A phenylalanine on a strand near the target's C-terminus sits at the heart of this binding site, surrounded by nonpolar side chains from the binder. The target is a DUF493 domain-containing protein from a Lentisphaerota bacterium, and the binder is a 126-residue nanobody.

Target sequence: MIKLNMPDVTPGKPEIIFPTSWSYRAVVDAANGSVLENLNRILEKYGYQERFAAGNASSGQRYKSFHVTVQLPSRAVMNELGKALGEVEGVKFLL

Starting binder: EVQLVESGGGLVQPGGSLRLSCAASGRIDPGDALAWFRQAPGQEREFVAGIQLFYDLTLYADSVRGRFTNSRDNSKNTLYLQMNSLRAEDTAVYYCAAIRFDYDSDTGSETLKFYWGQGTLVTVSS

Co-folded model of the target and the binder:
């Protein structure tokens, strides 16, 4: 069954109209050197050509961030990809 | 802005249970993460559990997985940490935290910010 293309109205979350351009921001322990490659492997698995790049999130702190912007077709894909990225070993937060 | 107040710490025997609460007030954005950290004497503050509601994402440190449950009461803006099967190594001050990127208009960039509560002491001892 094909669902109607309606705004996602979830309590406490912003209303989003799909498809949308979306930015994922992964916060990782600065000492972890392999997380970037693993994050990008998830993007490749989902068919995205975009790759994470270093952000300007943490000024000399224990944590650093990686950012990517992708086109998302639905809330379900947004959540599915977000969970996969957030579960990469070494990721502390996905913001 | 955001204020975080932890409660529910105390003395408990090994194998016992405690439930920590974190009352959050002020600004909490949907994109924020809410988390528990802990700090044992002589150690760095370490991540325990986190919730990111926007992606329906809940994460746990390996050392607590299966024993601790992180949850949120949306109606009261309160974060809970149910701690079961407690061990001596769980002894620590437990901190609630809100984590977000805040835009700094002076620099034109977003900065990763941690907003901490005051902490609540959990002691697991015979």
């Amino acid at each position: 069954m094909i669902k109607l293309n309606m705004p996602d109205v979830t309590p406490g979350k912003p209303e989003i109209i799909f498809p949308t351009s979306w930015s994922y921001r992964a916060v990782v322990d600065a000492a972890n050197g392999s997380v970037l490659e693993n994050l990008n492997r998830i993007l490749e698995k989902y068919g995205y050509q975009e790759r994470f790049a270093a952000g300007n999130a943490s000024s000399g702190q224990r944590y650093k961030s990686f950012h990517v912007t992708v086109q998302l077709p639905s809330r379900a894909v947004m959540n599915e990809l977000g969970k996969a990225l957030g579960e990469v070993e070494g990721v502390k937060f996905l913001l | 802005e955001v204020q975080l107040v932890e409660s529910g710490g105390g003395l408990v025997q090994p194998g016992g249970s405690l439930r920590l609460s974190c009352a959050a007030s002020g600004r909490i954005d949907p994109g924020d993460a809410l988390a528990w950290f802990r700090q044992a004497p002589g150690q760095e503050r370490e991540f325990v559990a986190g919730i990111q509601l926007f992606y329906d994402l809940t994460l746990y440190a390996d050392s607590v997985r299966g024993r601790f449950t992180n949850s949120r009461d949306n109606s009261k803006n309160t974060l809970y940490l149910q701690m079961n099967s407690l061990r001596a190594e769980d002894t620590a001050v437990y901190y609630c935290a809100a984590i977000r990127f805040d835009y700094d208009s002076d620099t034109g960039s977003e900065t990763l910010k941690f907003y901490w509560g005051q902490g609540t002491l959990v002691t697991v001892s015979s």

Every structure and every effect on binding described here is computed, not measured. Residues are numbered sequentially along each chain, without an antibody scheme. Each mutant is made from the best design so far, called the baseline, and is compared with it.

## Mutant 1: Ile99Met

Ile99Met unbranches a CDR3 side chain that rests against the target's Phe93. Provided this mutation is present, the binder's hold is predicted to loosen. Methionine still reaches Phe93, but the binder's Phe114 no longer does, so the longer chain may crowd this cluster. Isoleucine stays.

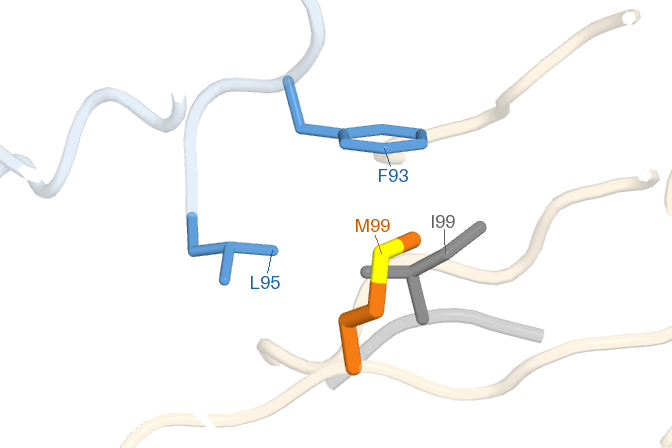
Ile99Met beside target Phe93 and Leu95, with the old side chain gray, the new one orange and target residues blue. Dashes in these pictures mark polar contacts in a single prediction; only those that persist from model to model count as bonds in the text.

## Mutant 2: Phe101Tyr

Phe101Tyr adds a hydroxyl to a CDR3 ring lying across target Arg25, Val27, Ser65 and Leu95. What it does, basically, is reduce predicted binding. Tyrosine keeps only Arg25, which suggests that the hydroxyl cannot be accommodated without displacing the ring. The mutation is dropped.

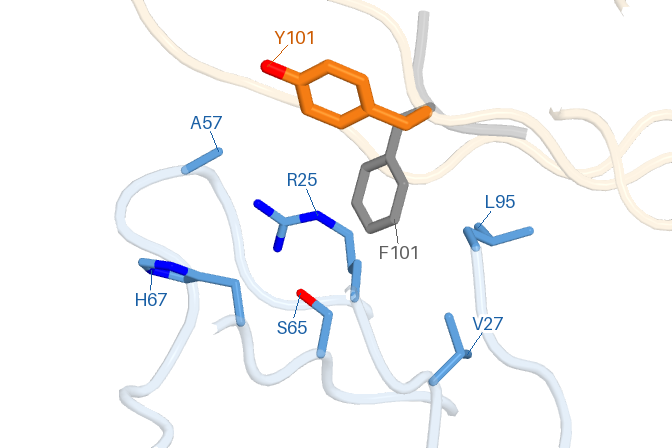
Phe101Tyr with target Arg25, Val27, Ser65 and Leu95.

## Mutant 3: Pro30Asp

In CDR1, Pro30Asp puts a negative charge where proline touches the target's Lys13. Following this mutation, the complex shows essentially unchanged computed binding. Aspartate forms a salt bridge with Lys13, but that may only repay the cost of shedding water and losing proline's rigidity. The baseline keeps proline.

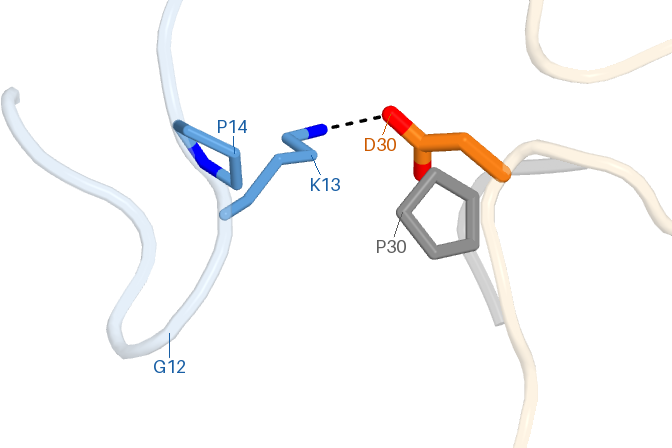
Pro30Asp near target Gly12, Lys13 and Pro14.

## Mutant 4: Phe101Leu

Phe101Leu replaces the ring over target Arg25, Val27, Ser65 and Leu95 with a smaller aliphatic group. Introduced into the binder, it gives a compromised predicted affinity and is set aside. Only the Arg25 contact survives at this position, so spanning the patch probably takes a broad, flat shape as well as hydrophobicity.

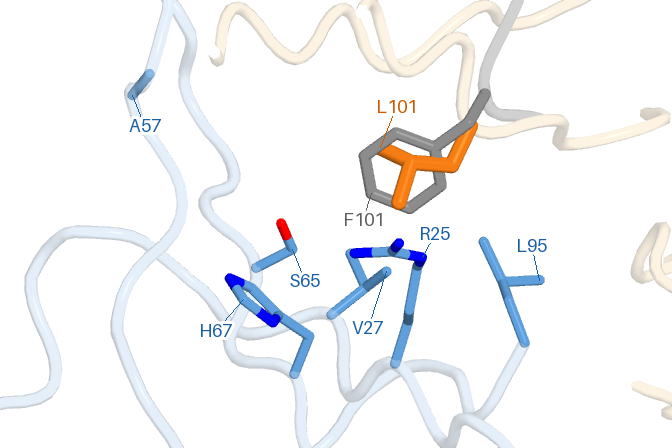
Phe101Leu among target Arg25, Val27, Ser65 and Leu95.

## Mutant 5: Phe114Trp

The binder is next modified through Phe114Trp, which enlarges a CDR3 ring touching target Tyr63 and Phe93, and its modelled affinity falls. Tryptophan meets the same partners and finds no others. The contacts leave the loss unexplained, although a poorer steric fit is plausible. Phenylalanine remains.

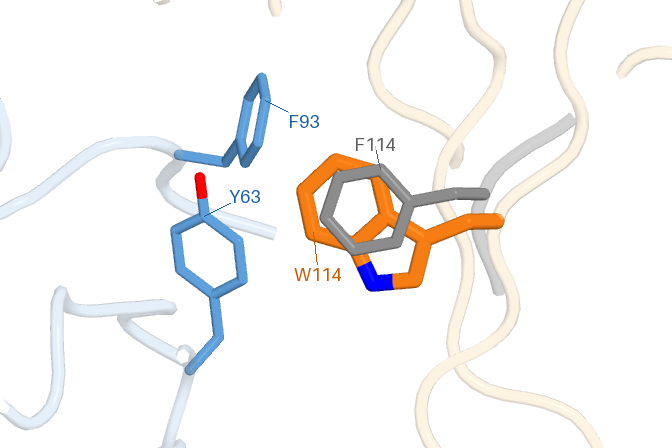
Phe114Trp beside target Tyr63 and Phe93.

## Mutant 6: Thr111Tyr

Thr111Tyr places a large ring at a CDR3 position with no consistent contact to the target. With this mutation present, the binder's hold is expected to loosen. Tyrosine finds no lasting partner either, while binder Phe54 loses target Met78. Any cause is presumably indirect, and threonine is retained.

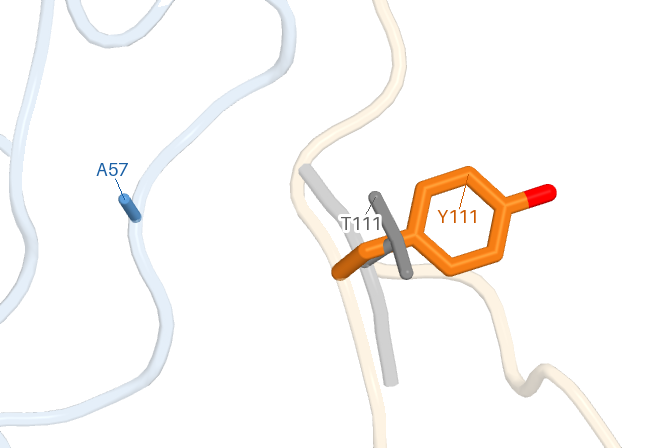
Thr111Tyr with target Ala57.

## Mutant 7: Tyr55His

Tyr55 in CDR2 hydrogen-bonds to the target's Trp22 and nestles among its Tyr24, Met78, Gly82 and Leu94. What Tyr55His does is reduce predicted binding sharply. Histidine retains only Tyr24, and the binder shifts on the target. The smaller, more polar ring seems unable to fill a largely hydrophobic anchoring site, and the baseline is unchanged.

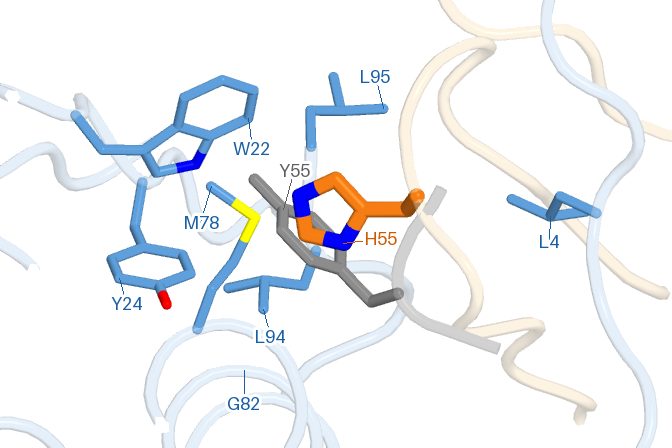
Tyr55His amid target Trp22, Tyr24, Met78, Gly82 and Leu94.

## Mutant 8: Leu112Val

Leu112Val shortens a CDR3 side chain that leans on target Val27. Following the mutation, the complex shows impaired binding in the model. Valine still touches Val27, but binder Phe101 loses target Val27 and Leu95. Leucine, which is kept, may help to seat that neighboring ring.

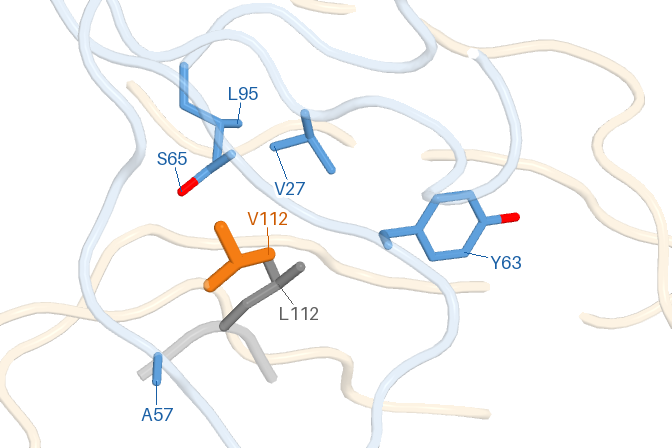
Leu112Val near target Val27, Tyr63 and Leu95.

## Mutant 9: Phe54Trp

Phe54 in CDR2 contacts target Ile16, Trp22 and Met78, and its backbone hydrogen-bonds to Arg75. Introduced here, Phe54Trp gives an improved predicted affinity. Tryptophan keeps Ile16 and Trp22, trades Met78 for target Pro14, and moves its backbone bond to target Lys13. The larger ring probably engages this target loop more fully. This mutant becomes the baseline.

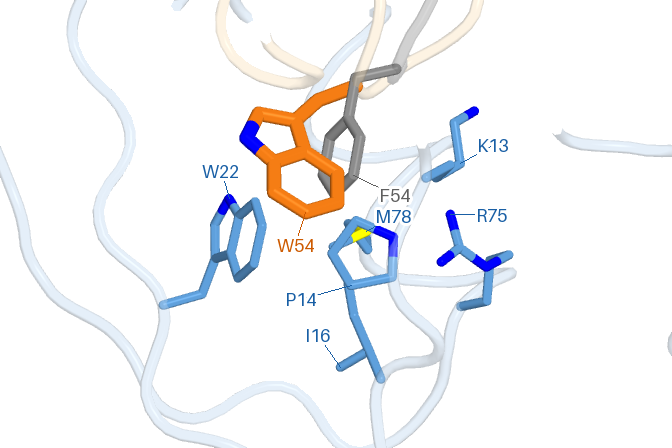
Phe54Trp with target Lys13, Pro14, Ile16, Trp22, Arg75 and Met78.

## Mutant 10: Gln52Asn

In the new baseline, Gln52 of CDR2 lies against target Phe93 and Leu94. Gln52Asn trims it by a methylene, and computed affinity falls. Asparagine hydrogen-bonds to the Leu94 backbone but gives up the packing, apparently a poor exchange. Glutamine stays.

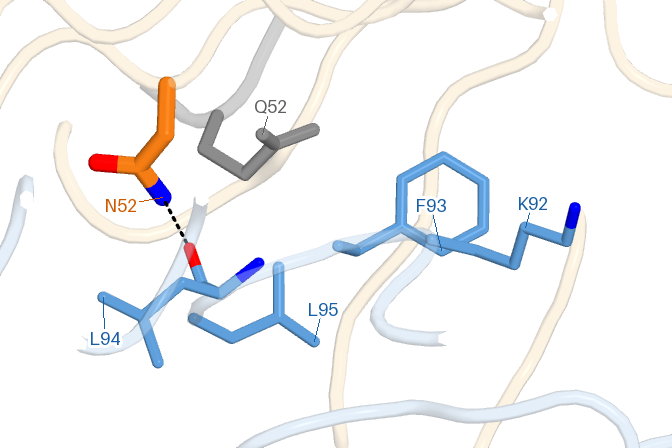
Gln52Asn alongside target Lys92, Phe93, Leu94 and Leu95.

## Mutant 11: Tyr55His beside Trp54

Tyr55His now comes in a binder carrying Trp54, where the tyrosine hydrogen-bonds to target Trp22 and contacts Trp22, Tyr24, Met78 and Leu94. Provided histidine is present, the predicted hold loosens greatly. It merely grazes target Lys13 and Asn79, so the larger neighbor apparently cannot make up for the vacated site. Tyrosine is kept.

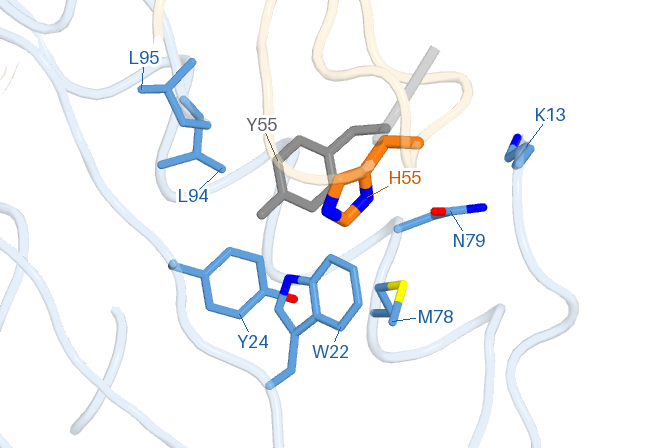
Tyr55His with target Lys13, Trp22, Tyr24, Met78 and Asn79.

## Mutant 12: Gly31Arg

Gly31Arg adds a long, positively charged side chain to CDR1, where glycine only brushes target Leu95. What it does, basically, is boost predicted binding. Arginine lies against target Trp22 and hydrogen-bonds to the backbones of Ser23 and Leu95. These gains seem to outweigh repulsion from the target's nearby Arg25. Arg31 joins Trp54 in the baseline.

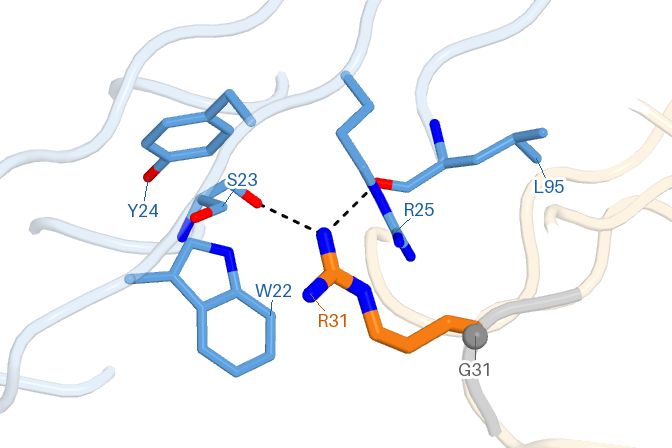
Gly31Arg near target Trp22, Ser23, Arg25 and Leu95.

## Mutant 13: Trp54Tyr

The binder's Trp54 now touches target Lys13, Pro14, Ile16, Trp22 and Met78, with a backbone hydrogen bond to Lys13. Following Trp54Tyr, the complex shows impaired predicted binding. Tyrosine holds only Ile16 and Trp22, suggesting that a single ring is too small to cover the patch. Tryptophan remains.

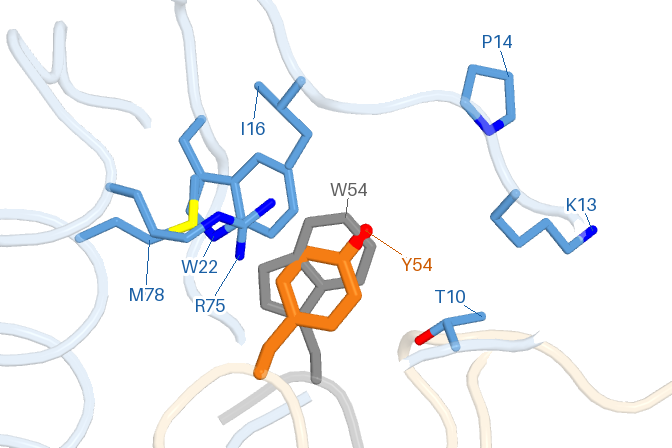
Trp54Tyr among target Lys13, Pro14, Ile16, Trp22 and Met78.

## Mutant 14: Ile99Val

Ile99Val removes a carbon from the CDR3 side chain resting on target Phe93. Introduced into the binder, it improves modelled affinity. Valine preserves that contact, while binder Leu59 gains target Gly86 and Val91, and binder Asp62 approaches the like-charged target Glu89. Given the loss with methionine, a compact residue here may let the surfaces settle together. Val99 is carried forward.

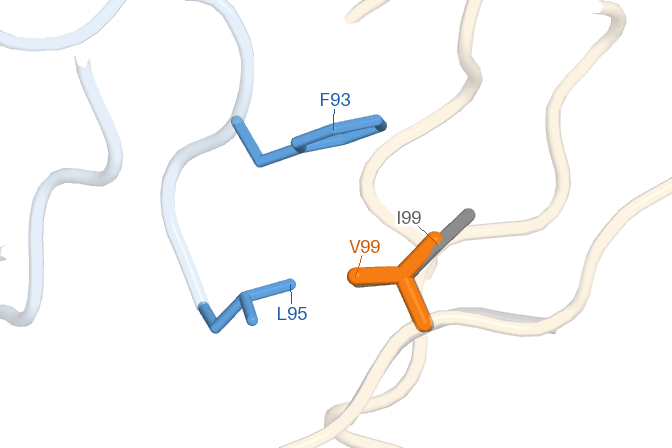
Ile99Val beside target Phe93 and Leu95.

## Mutant 15: Phe101His

The binder's Phe101 now covers target Arg25, Val27, Ser65, His67 and Leu95. Through Phe101His the ring becomes smaller and polar, and predicted affinity falls steeply. Histidine hydrogen-bonds to Arg25 and still touches it and Leu95, but loses the rest. As with tyrosine and leucine, reduced coverage is the likely cost. Phenylalanine stays.

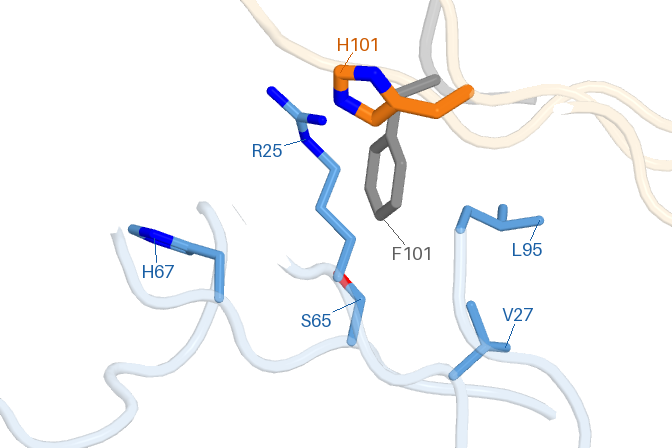
Phe101His with target Arg25, Val27, Ser65, His67 and Leu95.

## Mutant 16: Trp54Leu

Trp54Leu removes the indole spanning target Lys13, Pro14, Ile16, Trp22 and Met78. With leucine in place, the binder's hold is expected to loosen. Only Trp22 remains in contact, and the salt bridge from binder Glu44 to target Arg62 also disappears. This again points to a need for a broad ring, and the mutation is discarded.

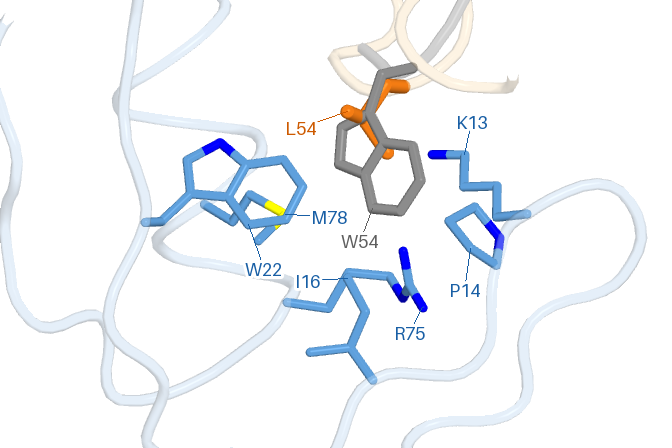
Trp54Leu near target Lys13, Pro14, Ile16, Trp22 and Met78.

## Mutant 17: Arg31Ile

Arg31Ile substitutes a neutral, branched residue for the arginine that touches target Trp22, bonds to the Ser23 and Leu95 backbones, and sits near Arg25. What this does is cut predicted binding severely. Isoleucine makes no stable contact, the binder moves, and its Trp54 loses target Pro14. Relieving the repulsion apparently cannot pay for the lost hydrogen bonds, so arginine stays.

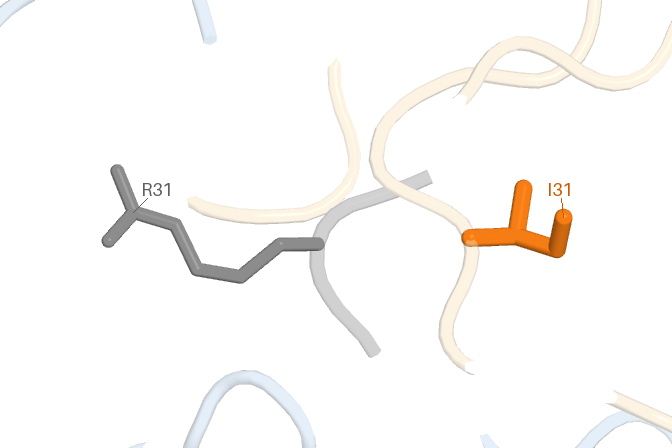
Arg31Ile, with the old binder overlaid on the new pose and no target residue near enough to draw.

## Mutant 18: Arg31Val

Arg31Val puts a small nonpolar residue in place of the same arginine, by target Trp22, Ser23 and Leu95. Following this mutation, the complex shows greatly impaired computed binding. The binder shifts, and valine touches target Ile2 instead. Like isoleucine, it lacks the reach and side-chain donors that probably keep CDR1 in position. The baseline stands.

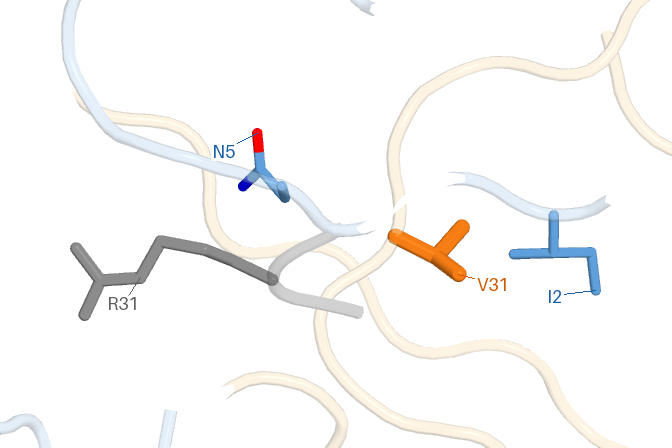
Arg31Val with target Ile2 and Asn5, the old binder superimposed on the new pose.

## Mutant 19: Ser109Thr

Ser109Thr adds a methyl to a CDR3 residue that hydrogen-bonds to target Asn56. Introduced into the binder, it leaves predicted affinity about the same. Threonine makes that bond too, and the methyl seems to add little. The baseline keeps serine.

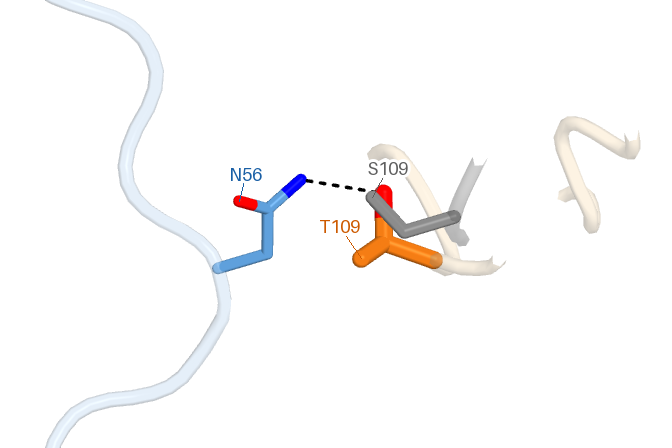
Ser109Thr beside target Asn56.

## What the target wants

The best design carries Gly31Arg, Phe54Trp and Ile99Val. Its interface is modelled with confidence, and it is predicted to bind far better than the starting nanobody.

Final binder: EVQLVESGGGLVQPGGSLRLSCAASGRIDPRDALAWFRQAPGQEREFVAGIQLWYDLTLYADSVRGRFTNSRDNSKNTLYLQMNSLRAEDTAVYYCAAVRFDYDSDTGSETLKFYWGQGTLVTVSS

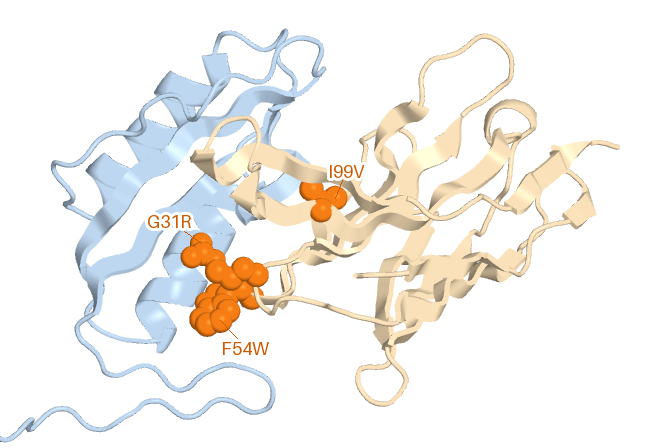
The final complex, with the target pale blue, the binder pale orange and side chains that differ from the start as orange spheres.

The predictions favor a close nonpolar fit around the target's Phe93, supplied by binder Ala33, Ala35, Phe37, Phe47, Phe114 and a compact valine at 99. Methionine at 99 and tryptophan at 114 are disfavored.

Elsewhere, each patch prefers its own aromatic residue from the binder: tryptophan at 54 to span the target's Lys13 loop and Trp22, tyrosine at 55 to bond to Trp22 and fill the space by Tyr24 and Leu94, and phenylalanine at 101 to cover the strands around Arg25 and Val27. Binder position 31 does best with arginine, which reaches the target's backbone, and Gln52 and Leu112 are best left at full length.

The largest predicted losses come from histidine at 55 or 101 and from branched nonpolar residues at 31. New polar contacts at 30, 52 and 101 bring no predicted gain, so avoid giving up well-fitted packing merely to add a hydrogen bond or salt bridge.